Side-chain recognition between a minibinder and a LIM and calponin homology protein

The target was LIM and calponin homology domains-containing protein 1-like, from Clupeocephala.

Target sequence: MASPGDDSASNAQLDQAESADASPEPAFQEAQKWIEAVTGRSFGDKDFRSGLENGILLCELLSSIKPGLVKKINRLPAPIAGLDNLTMFLRGCEELGLKGSQLFDPGDLQDTSIRANLTYVCACVWANRQKQEEEKEVSAKEATFLF

Starting minibinder sequence: GDEEKEDFLEFVREILKALRTSSSPSQRAAAVEILLAVIKRALKDFGKSEEERKELEKDAKKITRMAENKRKSGKPFSEDDAELIEKFVKRLVQ

Predicted starting complex, target first:
């Protein structure tokens, strides 16, 4: 007799636990995914803030998008090294053509105070992705033109 | 200046394009979060009188609710949604 057919309950009312939908977790995940894809580096066990606060990954991102935008990445463990890297990163973004509305302040990453907003960092990463897409399209058109 | 306003409008248009055309719900959810953050920042950055700011904030709340509903449903933005937001953003930077 076929009594062990299907599971008896499919009422999934517990899916109403909507914690953190207002959090910028999708923006962090998309930014991390793209940074890892472009640089070939991993965040490892670090979260978004801790993985980016020393500026090294962001500077490597710019170097991967366009060589020469970043001169020398400061790999010392001192906090001033992170500030130097973020300053250099933001200058490189401006050289790519990003404007103030697409940039962030170093404090958005390094300051855990009330005014820090990591989503502005995500916006900057998004804008850099758009610049990379524009660079790829220009290069493809130039290659097609030459053939 | 006028160049800064146009650059901001182009950035918003790129975000809106992703909201209309990306097949990835996670990319659309990320784009919603970025859009709302840049609007909030622009409300502070583009100097408005208190009366103008209050009017813009009412419309920004309406846009926020629409965007959150789209994010929750997982549906892409329509062309009408994008046009509504672009019209708002043009007012914001003017």
């Amino acid at each position: 007799m076929a009594s062990p057919g299907d599971d008896s309950a499919s009422n999934a009312q517990l899916d109403q636990a909507e914690s953190a939908d207002a959090s910028p977790e999708p923006a962090f995940q998309e930014a991390q995914k793209w940074i890892e894809a472009v640089t070939g580096r991993s965040f490892g066990d670090k979260d978004f803030r801790s993985g980016l606060e020393n500026g090294i990954l962001l500077c490597e991102l710019l170097s991967s998008i366009k060589p020469g935008l970043v001169k020398k990445i400061n790999r010392l463990p001192a906090p001033i090294a992170g500030l130097d890297n973020l300053t250099m990163f933001l200058r490189g973004c401006e050289e790519l053509g990003l404007k103030g509305s697409q940039l962030f302040d170093p404090g958005d990453l390094q300051d855990t105070s009330i005014r820090a907003n990591l989503t502005y960092v995500c916006a900057c990463v998004w804008a850099n992705r758009q610049k990379q897409e524009e660079e790829k399209e220009v290069s493809a058109k130039e290659a097609t033109f030459l053939f | 200046g006028d160049e800064e306003k146009e650059d901001f409008l182009e950035f918003v248009r790129e975000i809106l394009k992703a909201l209309r055309t990306s097949s990835s719900p996670s990319q659309r959810a990320a784009a919603v979060e970025i859009l709302l953050a840049v609007i909030k920042r622009a409300l502070k950055d583009f100097g408005k009188s208190e009366e103008e700011r209050k009017e813009l904030e009412k419309d920004a709340k309406k846009i926020t609710r629409m965007a959150e509903n789209k994010r929750k449903s997982g549906k892409p933005f329509s062309e009408d949604d994008a046009e509504l937001i672009e019209k708002f953003v043009k007012r914001l930077v003017q």

All structures and binding effects described here came from computation, not measurement.

The first design carried A31I, in the binder's second helix, where alanine rested against the target's Trp126. Its predicted binding fell far short of the starting design's, and no reliable bound arrangement emerged. The position probably had too little room for a branched side chain.

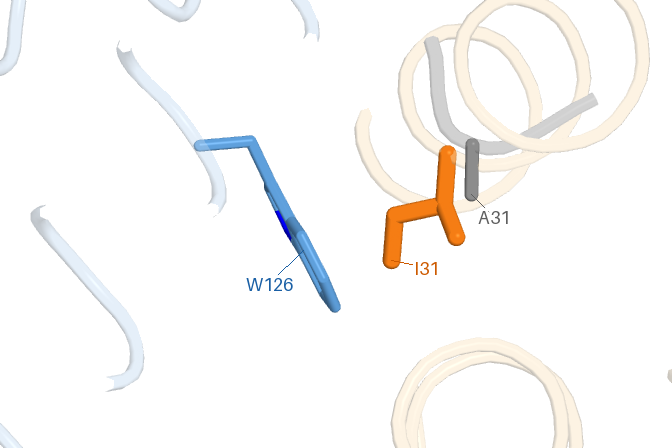
A31I beside the target's Trp126, with the old side chain gray, the new one orange and target residues blue. These views use one predicted model apiece and draw its polar contacts as dashes; the discussion ignores those that don't recur across predictions.

R41L replaced a second-helix arginine that hydrogen-bonded to the backbone of the target's Leu103 and lay against Tyr120. The variant was expected to lose much affinity, and could not be placed on the target with confidence. Leucine is shorter and has no side-chain hydrogen-bond donor, which may explain the loss.

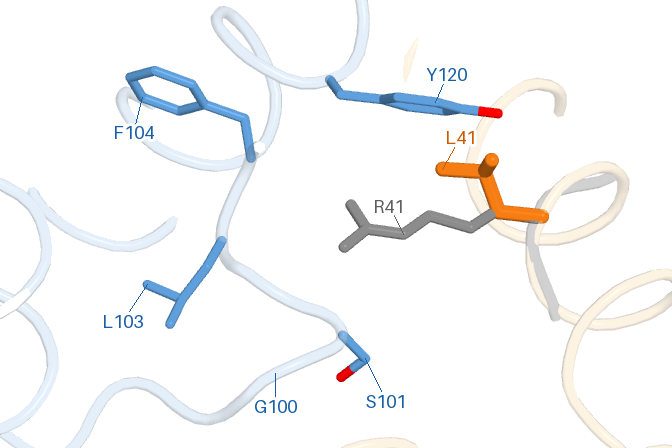
R41L, laid onto the earlier pose, near the target's Leu103 and Tyr120.

F8W enlarged a first-helix ring that touched the target's Ser101. The prediction flagged a gain in affinity, and this design became the running best. Tryptophan kept the same partner, so the contacts offered no clear explanation, although its broader ring may have covered more surface.

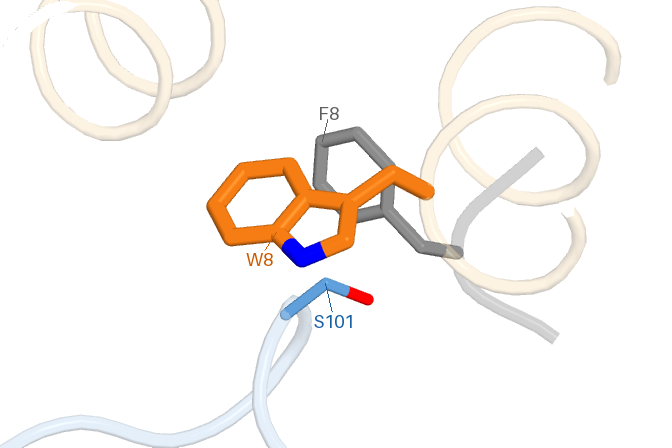
F8W beside the target's Ser101.

A29W, added to the F8W design, altered a second-helix alanine in contact with the target's Pro26. Modelled binding underperformed the running best by a wide margin. The tryptophan only grazed Pro26, and the binder's Ala37 lost contact with the target's Tyr120, suggesting that the bulk disturbed the seating of the helix.

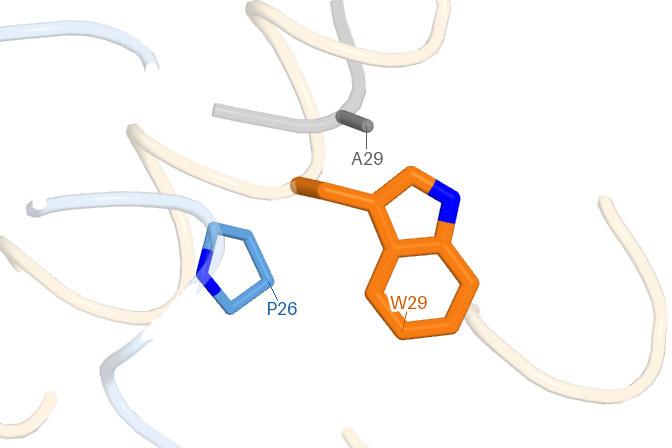
A29W beside the target's Pro26.

F11L removed a first-helix ring that touched the target's Ser101, Gln102, Ala123, Trp126 and Ala127. A large loss of affinity was predicted, with no dependable complex. Leucine, though also hydrophobic, probably could not span the surface that the flat ring covered.

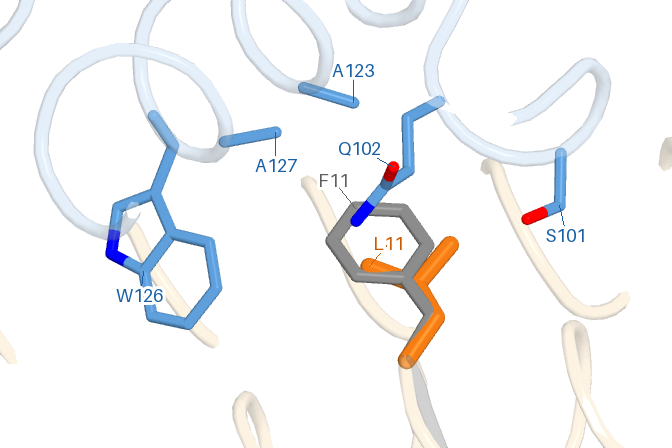
F11L, laid onto the earlier pose, among the target's Ser101, Gln102, Ala123, Trp126 and Ala127.

I34V shortened a second-helix side chain nestled against the target's Cys122, Ala123 and Trp126. The calculation pointed to weaker binding. Valine no longer reached Cys122, and the binder's Glu33 lost both its contact with the target's Pro26 and its hydrogen bond to the Ala27 backbone. Isoleucine's extra carbon apparently completed a close fit.

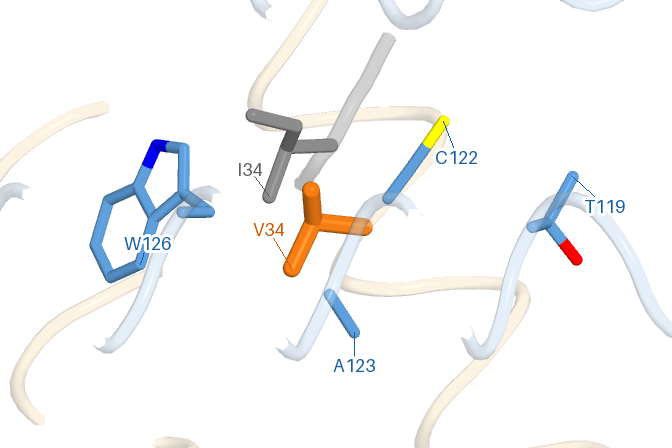
I34V near the target's Cys122, Ala123 and Trp126.

D7S changed a first-helix aspartate lying against the target's Lys99. In the model, its binding trailed the running best. Serine still touched Lys99, while the target's Trp126 gained a contact with the binder's Ala31 and lost one with Ile15. Removing a negative charge beside a lysine was a plausible cause.

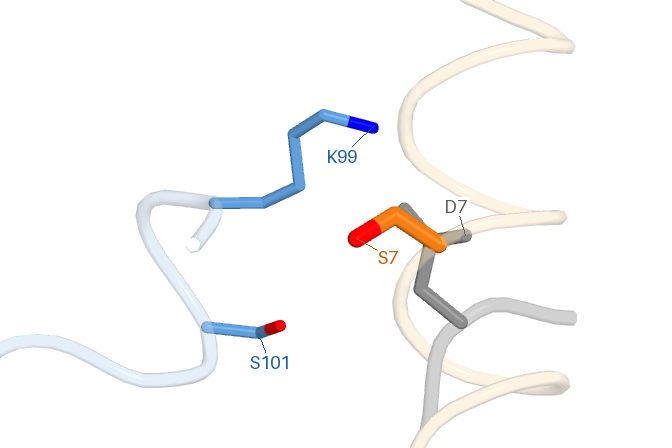
D7S near the target's Lys99 and Ser101.

I15R placed arginine where a first-helix isoleucine met the target's Trp126. The variant was expected to bind far more weakly, and its position on the target was left uncertain. Arginine can stack on aromatic rings, but this site seemed to need a compact, uncharged group.

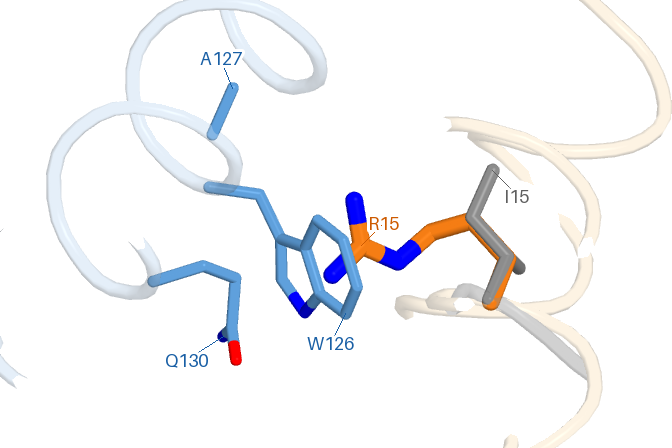
I15R, laid onto the earlier pose, near the target's Trp126, Ala127 and Gln130.

A37S added a hydroxyl to a second-helix alanine set against the target's Thr119 and Tyr120. The prediction flagged a severe loss of affinity and gave no trustworthy binding mode. A polar group that gives up water without finding a hydrogen-bond partner is costly, and that may have happened here.

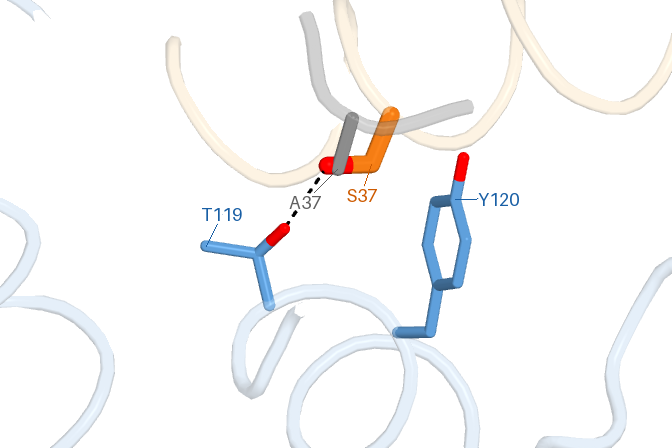
A37S beside the target's Thr119 and Tyr120.

E33V replaced the second-helix glutamate that touched the target's Pro26 and Ala27 and hydrogen-bonded to the Ala27 backbone. Its computed binding outperformed the running best, and the mutation was carried forward with F8W. Valine gave up Pro26 and the hydrogen bond, kept Ala27, and reached Pro24 and Thr119. Nonpolar contact probably suited this patch better than a charge close to the target's acidic Asp21 and Glu25.

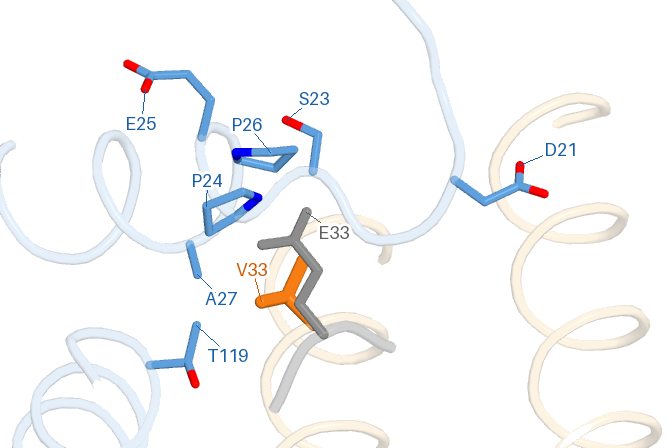
E33V near the target's Asp21, Pro24, Glu25, Pro26, Ala27 and Thr119.

A37E, made on the F8W/E33V design, returned to the alanine facing the target's Thr119 and Tyr120. Affinity was predicted to drop sharply. Glutamate retained both partners and the binder's Val38 picked up Tyr120, but Val33 lost Thr119. Together with the serine result, this suggested a snug site intolerant of added size or polarity.

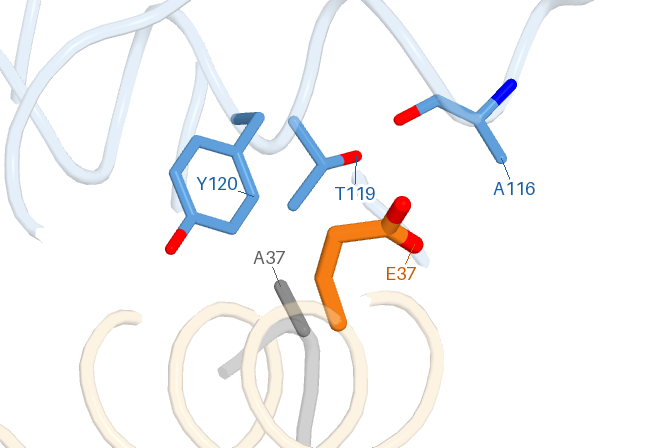
A37E near the target's Ala116, Thr119 and Tyr120.

K44F exchanged a second-helix lysine that only brushed the target's Tyr120. The calculation indicated little change in affinity, and the mutation was not kept. Phenylalanine lay against the target's Arg115, but the binder's Phe11 lost Ser101 and its Arg41 lost a hydrogen bond to the Gly100 backbone. These changes may have offset one another.

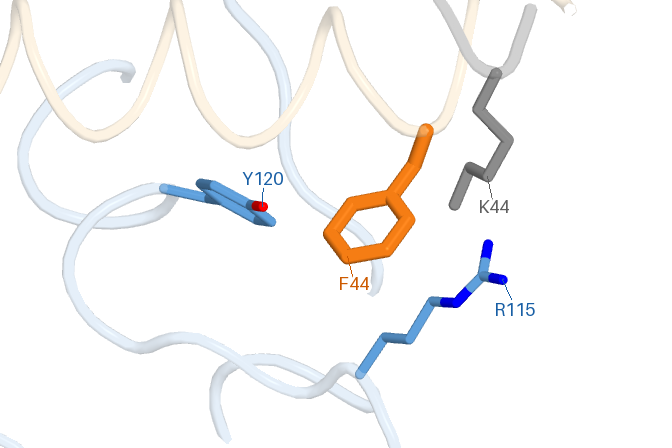
K44F near the target's Arg115 and Tyr120.

F11L was tried again, now alongside F8W/E33V, removing the ring that touched the target's Ser101, Gln102, Ala123, Trp126 and Ala127. Predicted binding was far below the running best. Leucine made only glancing contact with Gln102 and Trp126. The binder's Glu14 shifted from Trp126 to Gln130, its Ala31 gained Trp126, and its Ala37 lost Tyr120. Both backgrounds thus pointed to Phe11 as an anchor that leucine could not replace.

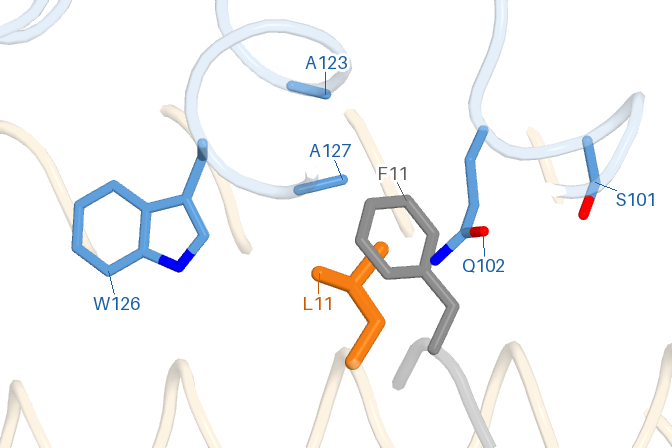
F11L among the target's Ser101, Gln102, Ala123, Trp126 and Ala127.

A18L enlarged a first-helix alanine at the fringe of the target's Trp126. The variant was expected to lose a great deal of affinity. Yet leucine made fuller contact with Trp126, and Glu68, in the binder's third helix, gained the target's Ala22. The contacts did not explain the loss, though crowding was possible.

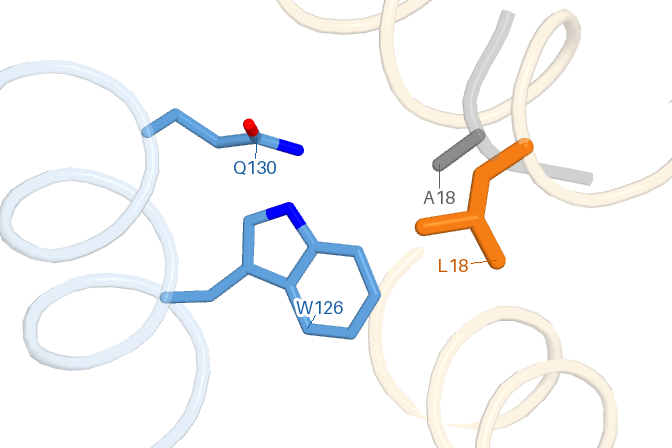
A18L near the target's Trp126 and Gln130.

E14L replaced a first-helix glutamate that lay against the target's Trp126, close to the like charge of Glu134. The prediction flagged higher affinity, and F8W/E14L/E33V became the running best. Leucine touched Trp126 and Gln130, while the binder's Asp7 gained hydrogen bonds to the side chain and backbone of the target's Ser101. The mutation probably both relieved repulsion and gave the tryptophan a better nonpolar neighbor.

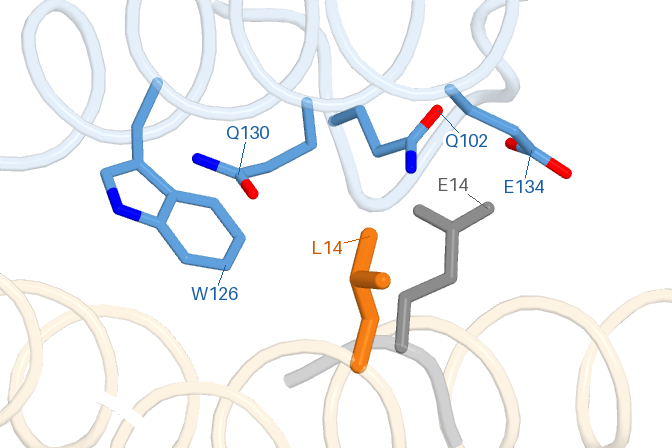
E14L near the target's Gln102, Trp126, Gln130 and Glu134.

D45K reversed the charge of a second-helix residue with no lasting target contact. Modelled binding paralleled the running best, which was retained. Lysine likewise found no steady partner, although the binder's Arg41 gained a hydrogen bond to the backbone of the target's Ser101. The position probably lay too far from the target to matter much.

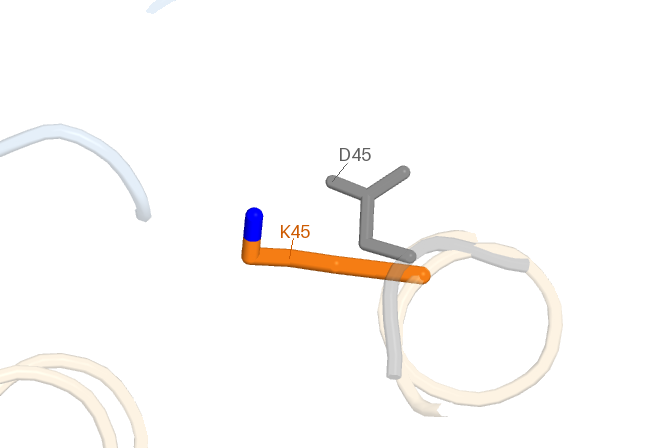
D45K, with no target residue close enough to be drawn.

The best design overall was F8W/E14L/E33V. It was predicted to bind far better than the starting design, with a confidently modelled interface.

Final sequence: GDEEKEDWLEFVRLILKALRTSSSPSQRAAAVVILLAVIKRALKDFGKSEEERKELEKDAKKITRMAENKRKSGKPFSEDDAELIEKFVKRLVQ

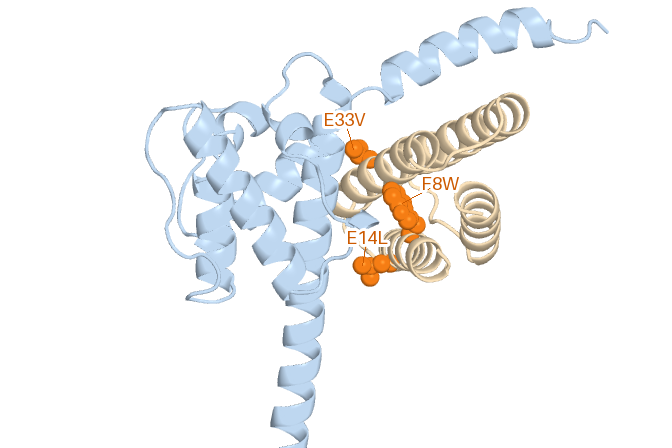
The final complex, with the target pale blue, the binder pale orange and the side chains that differ from the start as orange spheres.

The predictions favored a closely fitted, largely nonpolar face on the binder's first two helices. Around the target's Ala123 and Trp126, they preferred the aromatic Phe11 and the full length of Ile34, with the aliphatic Leu14 and Ile15 also meeting the tryptophan. They favored a large ring at binder position 8, against the target's Ser101, and valine at position 33, against Pro24, Ala27 and Thr119. Polar side chains were preferred at binder positions 7 and 41: aspartate beside the target's Lys99 and Ser101, and arginine reaching the Leu103 backbone and Tyr120.

The changes predicted to weaken binding included bulk in place of the binder's Ala18, Ala29 or Ala31, a polar group in place of Ala37, arginine at position 15, and smaller side chains at 11 or 34. Glutamate was also best avoided at 14 and 33, both near acidic target residues, while the mutations at 44 and 45 made little predicted difference.